# A nanobody against an Inovirus Gp2 family protein

The target was an Inovirus Gp2 family protein from Yersiniaceae, possibly just one domain of it. Its site comprised a strand near the C-terminus, flanking helices and nearby loops.

Target sequence: MERLNEKLTDAQLIHRELQSAIDHYPRLAAFRFSLRQPDVDALRLPEETVVQFIHALQQMTHRYIEIRQSEGKAAPPTMLRVLWGMGTSRDIQVILMLNLSTFCCRQQQEGAETVLALIRQAWTATCRDTSFTTEPQVFFPSEPCVLACRTIPAKLTAQHEVLRNIARQLPAPVAFYRSNV

Starting nanobody: QVQLQESGGGLVQPGGSLRLSCAASGFTSSLRVMGWFRQAPGKEREFVAASLRRPSITNYADSVKGRFTISTDNAKNTVYLQMNSLNSGDTAVYYCAATRRMILGYFDPEDFDYWGQGTQVTVSS

Predicted starting complex, target first:
């Protein structure tokens, strides 16, 4: 019976990827959002779209790091780790995990706002090739950023559970993308 | 079960070309990704290239971009690795790998469920 194996496979992927991300970065941030494709791209596959989005985001992250470092500010590199599932209409449900320290400011909110802006810019760039007037949209929940920080061990177990619960809500089948550093 | 059989390895001079093939047999209809890893003596197995089967989406390790091309023949359940501009750093045992999981981007060996036996590629002056 393959249906039980497929469900356990997604759960194993989610667990492994979340744990790997937490282990890799002492201050992990996870961002939840939905990407709405323009209507004209009905034949465009979501796998291709996600790859293009992540490449655009990588380029923008690289530029952000370069600018910060040229100003003498800390901006360590980050791998982009993405869990995603297809929505039923046009929406791609996404959890993006990255090194919070790359974008760390005096307050975590400023870093999070920077990432949200880059997500919007990357999605706009990804959708630029369409010949129609429907604007690309990114939808964020009220609290799009969830933390998992090994540097605050008292909170880590609860933060990890929040991430697991959020990731389990992704529409099946769940896929993942891991960028190069 | 799924069995992977590599072929096409051998000895080649620097700057030369070689084409590897990997045929999958058994319960192949659920395979999502096929790709290649390599292992030089005394080193860990490293990612070379992989392709999602439907749609065809490819990814490459930085060390081989522009020199290697992965392609697939889904009707034959076969993946190919065209290796051009070979240098001594490409000497390794090359392994075909496959998984039923939907994985994109960069890969670790743990992402793959099925492995071939390996084929030796040697680049010597």
């Amino acid at each position: 019976m393959e249906r039980l194996n497929e469900k356990l496979t997604d759960a194993q992927l989610i667990h492994r990827e979340l744990q790997s991300a937490i282990d890799h970065y002492p201050r992990l941030a996870a961002f939840r959002f939905s990407l709405r494709q323009p209507d004209v791209d009905a034949l465009r596959l979501p796998e291709e779209t996600v790859v293009q989005f992540i490449h655009a985001l990588q380029q923008m992250t690289h530029r952000y790091i370069e600018i910060r470092q040229s100003e003498g500010k800390a901006a360590p590199p980050t791998m982009l780790r993405v869990l995603w599932g297809m929505g039923t209409s046009r929406d791609i449900q996404v959890i993006l995990m990255l090194n919070l320290s790359t974008f760390c400011c005096r307050q975590q909110q400023e870093g999070a706002e920077t990432v949200l802006a880059l997500i919007r810019q990357a999605w706009t760039a990804t959708c630029r090739d369409t010949s129609f007037t429907t604007e690309p949209q990114v939808f964020f929940p009220s609290e799009p950023c969830v933390l998992a920080c090994r540097t605050i061990p008292a909170k880590l177990t609860a933060q990890h559970e929040v991430l697991r619960n959020i990731a389990r809500q992704l529409p099946a089948p769940v896929a993942f993308y891991r960028s190069n550093v | 079960q799924v069995q992977l059989q590599e072929s096409g390895g051998g000895l080649v001079q620097p700057g030369g070309s070689l084409r590897l093939s990997c045929a999958a047999s058994g319960f192949t209809s659920s395979l999502r990704v096929m790709g290649w890893f390599r292992q030089a003596p005394g080193k860990e197995r490293e990612f070379v290239a992989a392709s999602l089967r439907r749609p065809s989406i490819t990814n490459y390790a930085d060390s081989v971009k522009g020199r290697f091309t992965i392609s697939t023949d889904n009707a034959k359940n076969t993946v190919y690795l065209q290796m051009n501009s070979l240098n001594s750093g490409d000497t390794a045992v090359y392994y075909c790998a496959a998984t039923r999981r939907m994985i994109l981007g960069y890969f670790d060996p743990e992402d793959f469920d099925y492995w071939g036996q390996g084929t030796q590629v040697t680049v010597s002056s």

The nanobody's CDR3 paired with the target strand at Phe176 and Arg178, while CDR2 lay against the target's Leu45, Glu47, Glu48 and Val51. Numbering runs sequentially along each chain, without an antibody scheme.

All structures and changes in binding described here were predicted, not measured. Each round mutated the template, meaning the best nanobody so far.

## The strand and its flanks

Round 1 introduced Arg54Tyr/Tyr106Thr. The nanobody's Arg54 had no steady contact, while Tyr106 hydrogen-bonded through its backbone to the target's Arg178 and touched Asn180. Predicted binding was stronger, and this became the template. Tyr54 lay against the target's Leu45, and Thr106 kept the old contacts while adding a hydroxyl bond to the Arg178 backbone. Either gain could have been responsible.

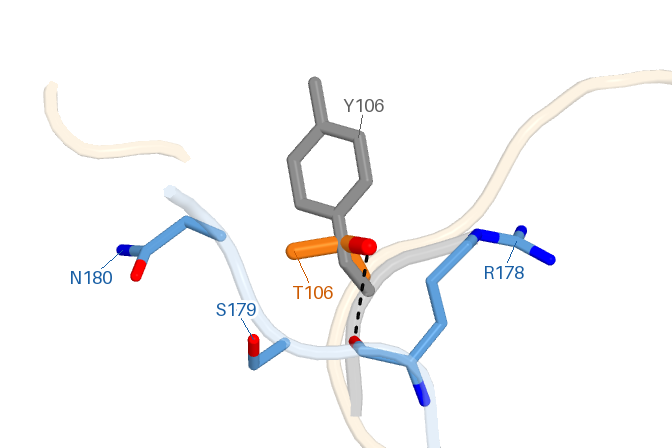
Tyr106Thr beside Arg178 and Asn180, with the old side chain gray, the new one orange and target residues blue. Here and below, any dashes link polar atoms that lie close in one sampled model; the discussion ignores those that don't recur across predictions.

Round 2 tried Pro55Leu/Gly105Ser. Pro55 rested on the target's Leu45, Glu47 and Glu48, and Gly105 grazed Tyr177 and Arg178. The variant came out far behind in the prediction, with no reliable placement on the target. Proline and glycine both have unusual backbone preferences, so either replacement may have distorted its loop.

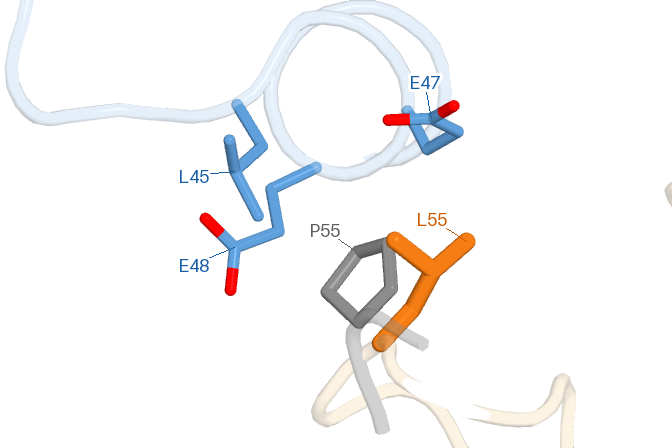
Pro55Leu, overlaid on the template's pose, near the target's Leu45, Glu47 and Glu48.

In round 3 came Tyr54Val/Asp111Glu. Tyr54 touched the target's Leu45, and Asp111 formed salt bridges with Arg16 and Arg178, close to the like-charged Glu17. The pair was predicted to destabilize the complex greatly, and its pose was uncertain. Valine may have been too short, or the longer acid poorly placed between the arginines.

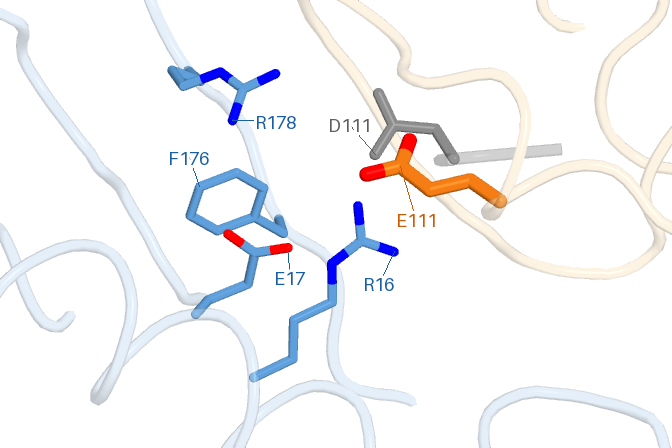
Asp111Glu among the target's Arg16, Glu17, Phe176 and Arg178.

Round 4 made Arg32Lys/Asp111Leu, replacing a CDR1 arginine without steady contacts and the same bridging aspartate. Predicted binding was much weaker. Lys32 paired with the target's Glu47 and Leu111 touched Phe176, but the nanobody shifted and CDR2 lost contacts with Leu45 and Glu47. Losing the salt bridges to the arginines was a plausible cost.

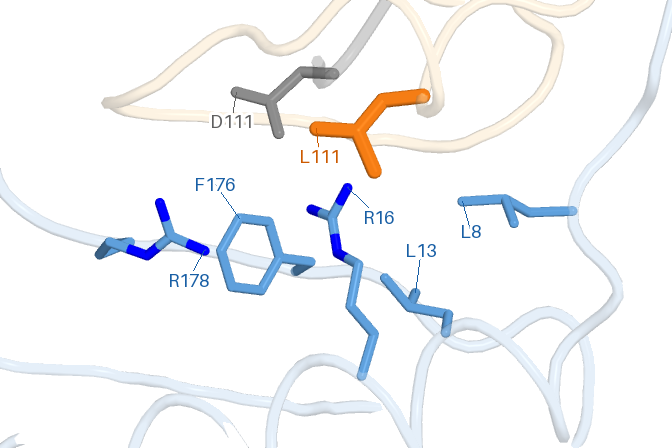
Asp111Leu near the target's Arg16, Phe176 and Arg178.

## CDR3 and the target's N-terminal region

Round 5 tested Thr106Val/Asp113Lys. Thr106 hydrogen-bonded to the target's Arg178, and Asp113 only brushed Glu6. This variant was predicted to bind far more weakly. Val106 kept the backbone bonds but lacked the hydroxyl, Lys113 hydrogen-bonded to the target's Asn5, and the nanobody's Ile57 left Glu47 and Glu48. The missing hydroxyl may have mattered, as may the charge reversal.

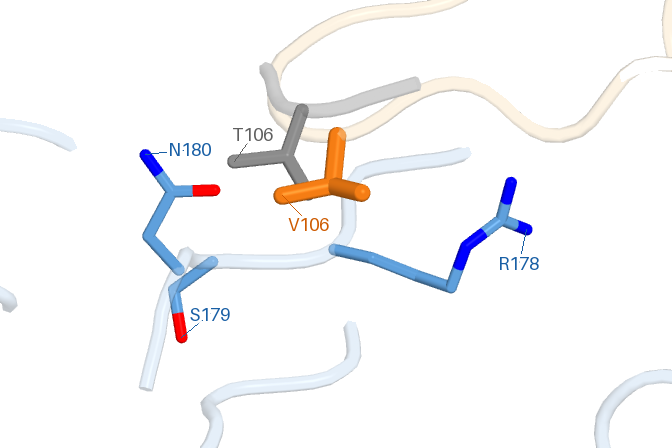
Thr106Val beside the target's Arg178, Ser179 and Asn180.

Round 6 brought Asp113Arg/Tyr114Asn, where Asp113 skimmed the target's Glu6 and Tyr114 leaned on Leu4. The mutations were predicted to weaken binding. Arg113 made only glancing contact with Glu6 and Lys7, and Asn114 held nothing steadily. A new salt bridge from the nanobody's Arg32 to Glu47 apparently did not offset the lost ring or the added positive charge.

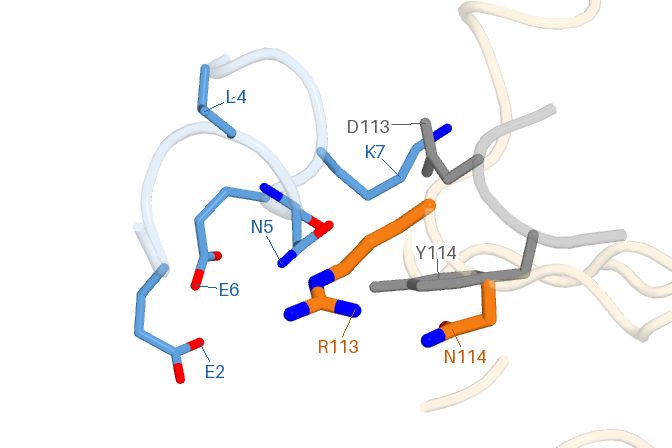
Asp113Arg/Tyr114Asn near the target's Leu4, Glu6 and Lys7.

## Around Arg16 and Arg178

Round 7 introduced Phe107Tyr/Glu110Asp. Phe107 lightly touched the target's Arg178, and the backbone of Glu110 hydrogen-bonded to Arg16. The variant came out ahead in the prediction and became the template. Both new residues made the same contacts as the old ones, so the contacts did not explain the gain.

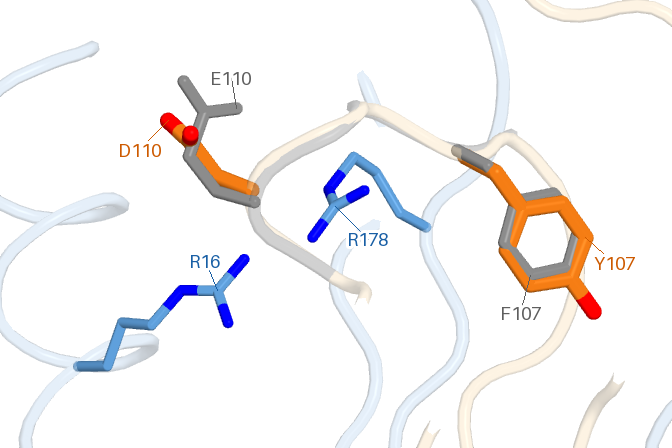
Phe107Tyr/Glu110Asp with the target's Arg16 and Arg178.

Round 8 combined Ile57Tyr/Asp108Glu. Ile57 sat against the target's Glu47, Glu48 and Val51, and Asp108 formed a salt bridge with Arg178. Predicted binding was far weaker. The pose shifted, leaving Tyr57 just grazing Val51 and Tyr177, and Glu108 without the bridge. Either the bulkier ring or the longer acid could have upset the fit.

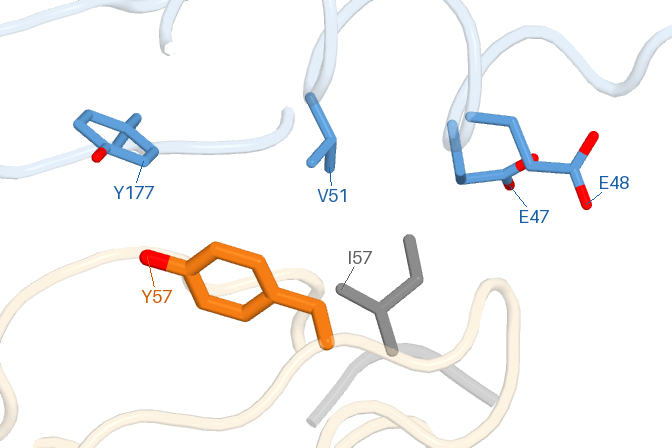
Ile57Tyr near the target's Glu47, Glu48, Val51 and Tyr177.

## The surface around Val51 and Trp84

Round 9 made Arg32Lys/Met102Phe. Arg32 now brushed the target's Glu6, while Met102 touched Glu47 and Ala175 and shared a backbone hydrogen bond with Phe176. The pair was predicted to destabilize the complex. Phe102 kept those contacts and added Val51 and Trp84, and Lys32 grazed Glu47, but the pose moved and CDR2 lost contacts with Leu45 and Glu47. The rigid ring may have fitted less well than methionine, although Arg32Lys had also accompanied a shift in round 4.

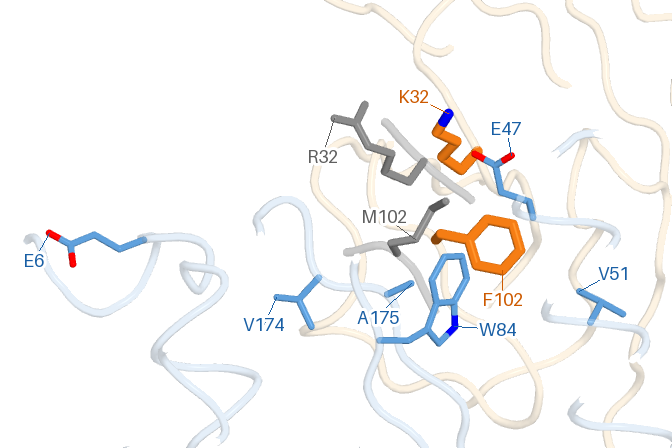
Arg32Lys/Met102Phe with the target's Glu6, Glu47, Val51 and Trp84.

Round 10 tried Pro55Ser/Leu104Phe. Pro55 lay on the target's Leu45, Glu47 and Glu48, and Leu104 touched Tyr177 while pairing its backbone with Phe176 and Arg178. The design fell far behind in the prediction. Phe104 kept the pairing and also reached Glu47, Val51 and Trp84, but Ser55 made only faint contact and the nanobody's Tyr54 left Leu45. As in round 2, removing the proline may have unsettled CDR2.

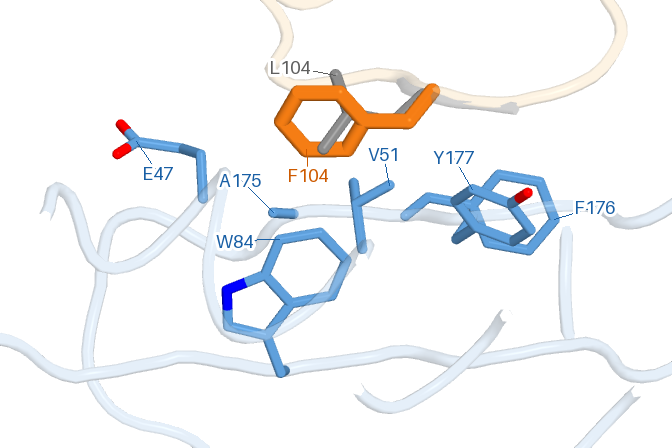
Leu104Phe among the target's Val51, Trp84, Phe176 and Tyr177.

Round 11 paired Ile57Tyr/Thr99Ser. Ile57 still rested on the target's Glu47, Glu48 and Val51, and Thr99 had no steady partner. This design was predicted to bind more tightly and became the template. Tyr57 settled on Val51, while Ser99 stayed clear of the target. In a shifted pose, the nanobody's Arg101 gained bonds to Asp10 and the Leu8 backbone and escaped the like charge of Arg16. Those bonds had also appeared in rounds 4, 5 and 9, so they could not be the whole explanation. The contrast with round 8 suggested that Asp108Glu had been the liability there, unless Ser99 was compensating here.

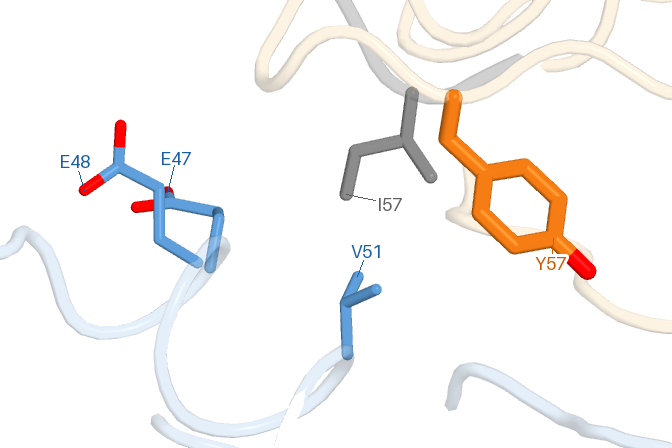
Ile57Tyr beside the target's Glu47, Glu48 and Val51.

Round 12 tested Tyr57Phe/Tyr107Asp. Tyr57 lay on the target's Val51, and Tyr107 skimmed Arg178. The mutations were predicted to weaken binding sharply. Phe57 touched Val51, His55 and Tyr177, but Asp107 found no steady partner, and the nanobody's Arg101 and Leu104 both lost contacts. Perhaps the ring at 107 had supported CDR3's shape, though the hydroxyl at 57 may also have mattered.

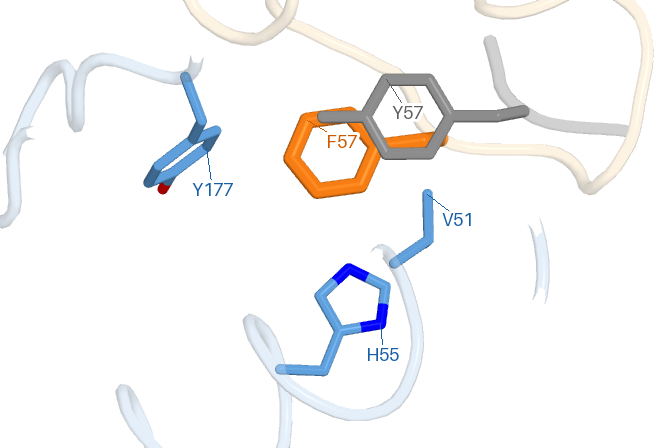
Tyr57Phe near the target's Val51, His55 and Tyr177.

## CDR3 from Lys7 to the strand

Round 13 introduced Leu104Lys/Tyr114Lys. Leu104, still paired with the strand, now nestled against the target's Val51, Trp84 and Tyr177, while Tyr114 touched and hydrogen-bonded to Lys7. Predicted binding was much weaker, and no dependable pose emerged. One lysine probably put charge into a hydrophobic patch, and the other may have repelled Lys7.

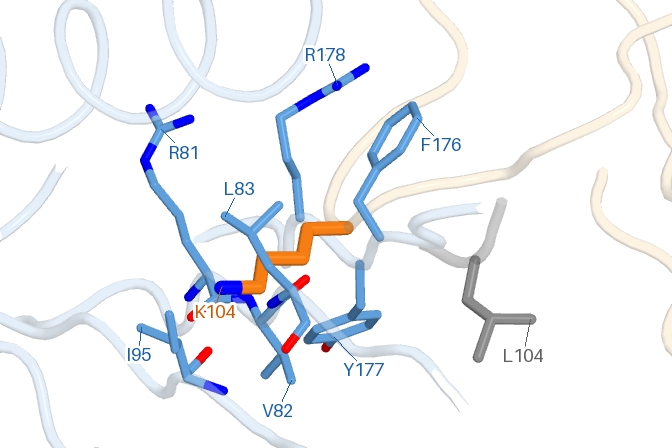
Leu104Lys, overlaid on the template's pose, near the target's Phe176, Tyr177 and Arg178.

Round 14 made Arg100Asn/Arg101Asn. Both arginines hydrogen-bonded to the backbone of the target's Leu8, and Arg100 lay along Lys7. Arg101 also bonded to the Val174 backbone, paired with Asp10 and touched Leu13 and Phe176. The variant came out far behind in the prediction and could not be placed with confidence. Short, neutral asparagines probably could not span this network.

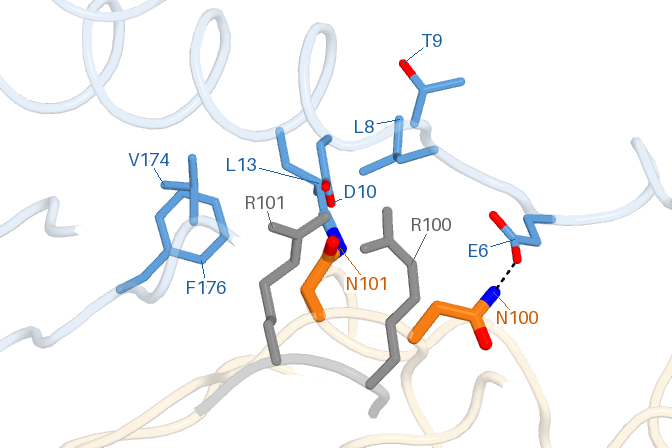
Arg100Asn/Arg101Asn near the target's Leu8, Asp10, Leu13, Val174 and Phe176.

Round 15 tried Tyr57Ala/Arg100His, replacing the ring on the target's Val51 and the arginine on Lys7 and Leu8. The design was predicted to bind far more weakly. Neither new residue held a steady contact, presumably because both were too short, although the nanobody's Arg32 gained a salt bridge with Glu47.

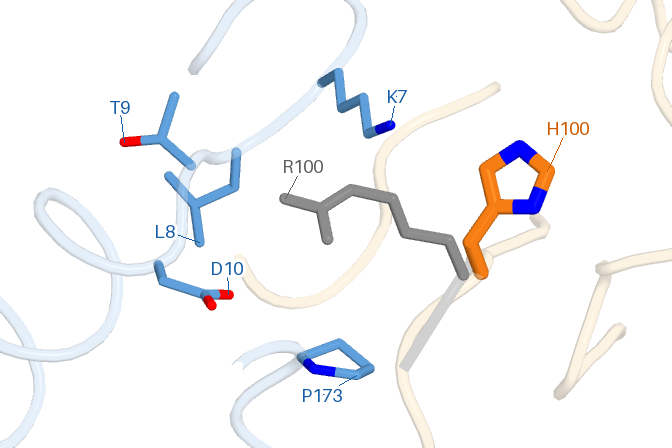
Arg100His near the target's Lys7, Leu8 and Asp10.

Round 16 tested Asp111Lys/Tyr114Arg. Asp111 bridged the target's Arg16 and Arg178 and touched Phe176, and Tyr114 hydrogen-bonded to Lys7. These changes were predicted to destabilize the complex severely, and the pose was unresolved. Both put positive charge beside positive target residues, making repulsion a likely cause.

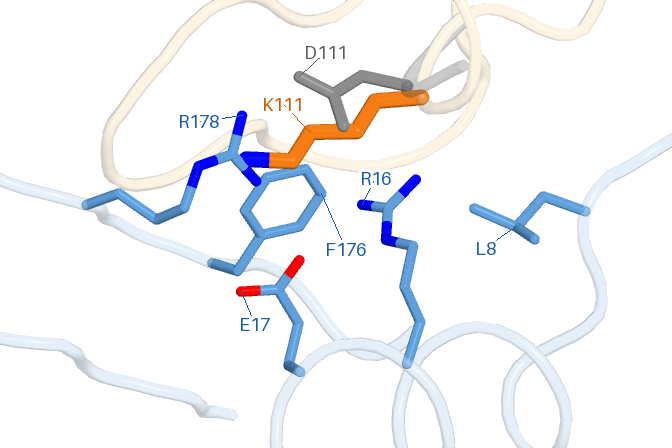
Asp111Lys, overlaid on the template's pose, among the target's Arg16, Glu17 and Arg178.

## What the target wants from a binder

The best design came from round 11 and carried Arg54Tyr/Ile57Tyr/Thr99Ser/Tyr106Thr/Phe107Tyr/Glu110Asp. Its interface was modelled with confidence, and its predicted binding was far stronger than that of the starting nanobody.

Final nanobody: QVQLQESGGGLVQPGGSLRLSCAASGFTSSLRVMGWFRQAPGKEREFVAASLRYPSYTNYADSVKGRFTISTDNAKNTVYLQMNSLNSGDTAVYYCAASRRMILGTYDPDDFDYWGQGTQVTVSS

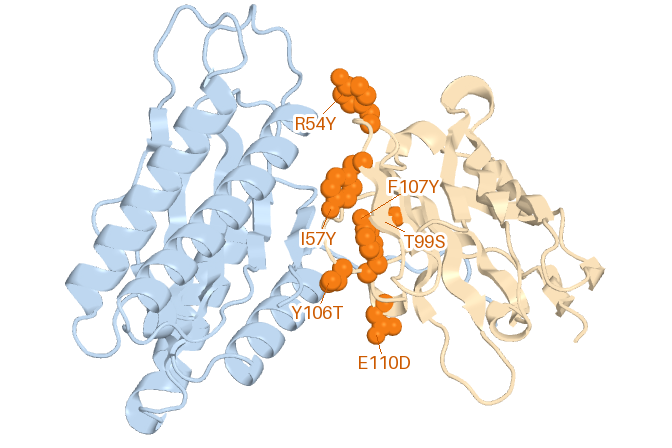
The final complex, with the target pale blue, the nanobody pale orange and side chains that differ from the start as orange spheres.

Because mutations came in pairs, preferences at single positions remained inferences. The predictions favored a CDR3 paired with the target's Phe176 and Arg178 through binder positions 102, 104 and 106. Flexible, hydrophobic Met102 and Leu104 covered the area around the target's Trp84, and Thr106 offered a hydroxyl to the strand.

Around that core, the predictions favored long arginines at binder positions 100 and 101, reaching the target's Leu8 backbone and, for Arg101, Asp10. They also favored a short acid at 111 between the target's Arg16 and Arg178, and tyrosine at 114 against Lys7. In CDR2, Pro55 with tyrosines at 54 and 57 covered the target's surface from Leu45 to Val51.

The predictions argued against positive charge at binder positions 104, 111, 113 and 114, against lengthening Asp108 or Asp111, and against removing Pro55 or the ring at 107. Designs with phenylalanine at 102 or 104 gained contacts yet fell behind, so they gave no support for adding bulk where it might dislodge the neighboring loop.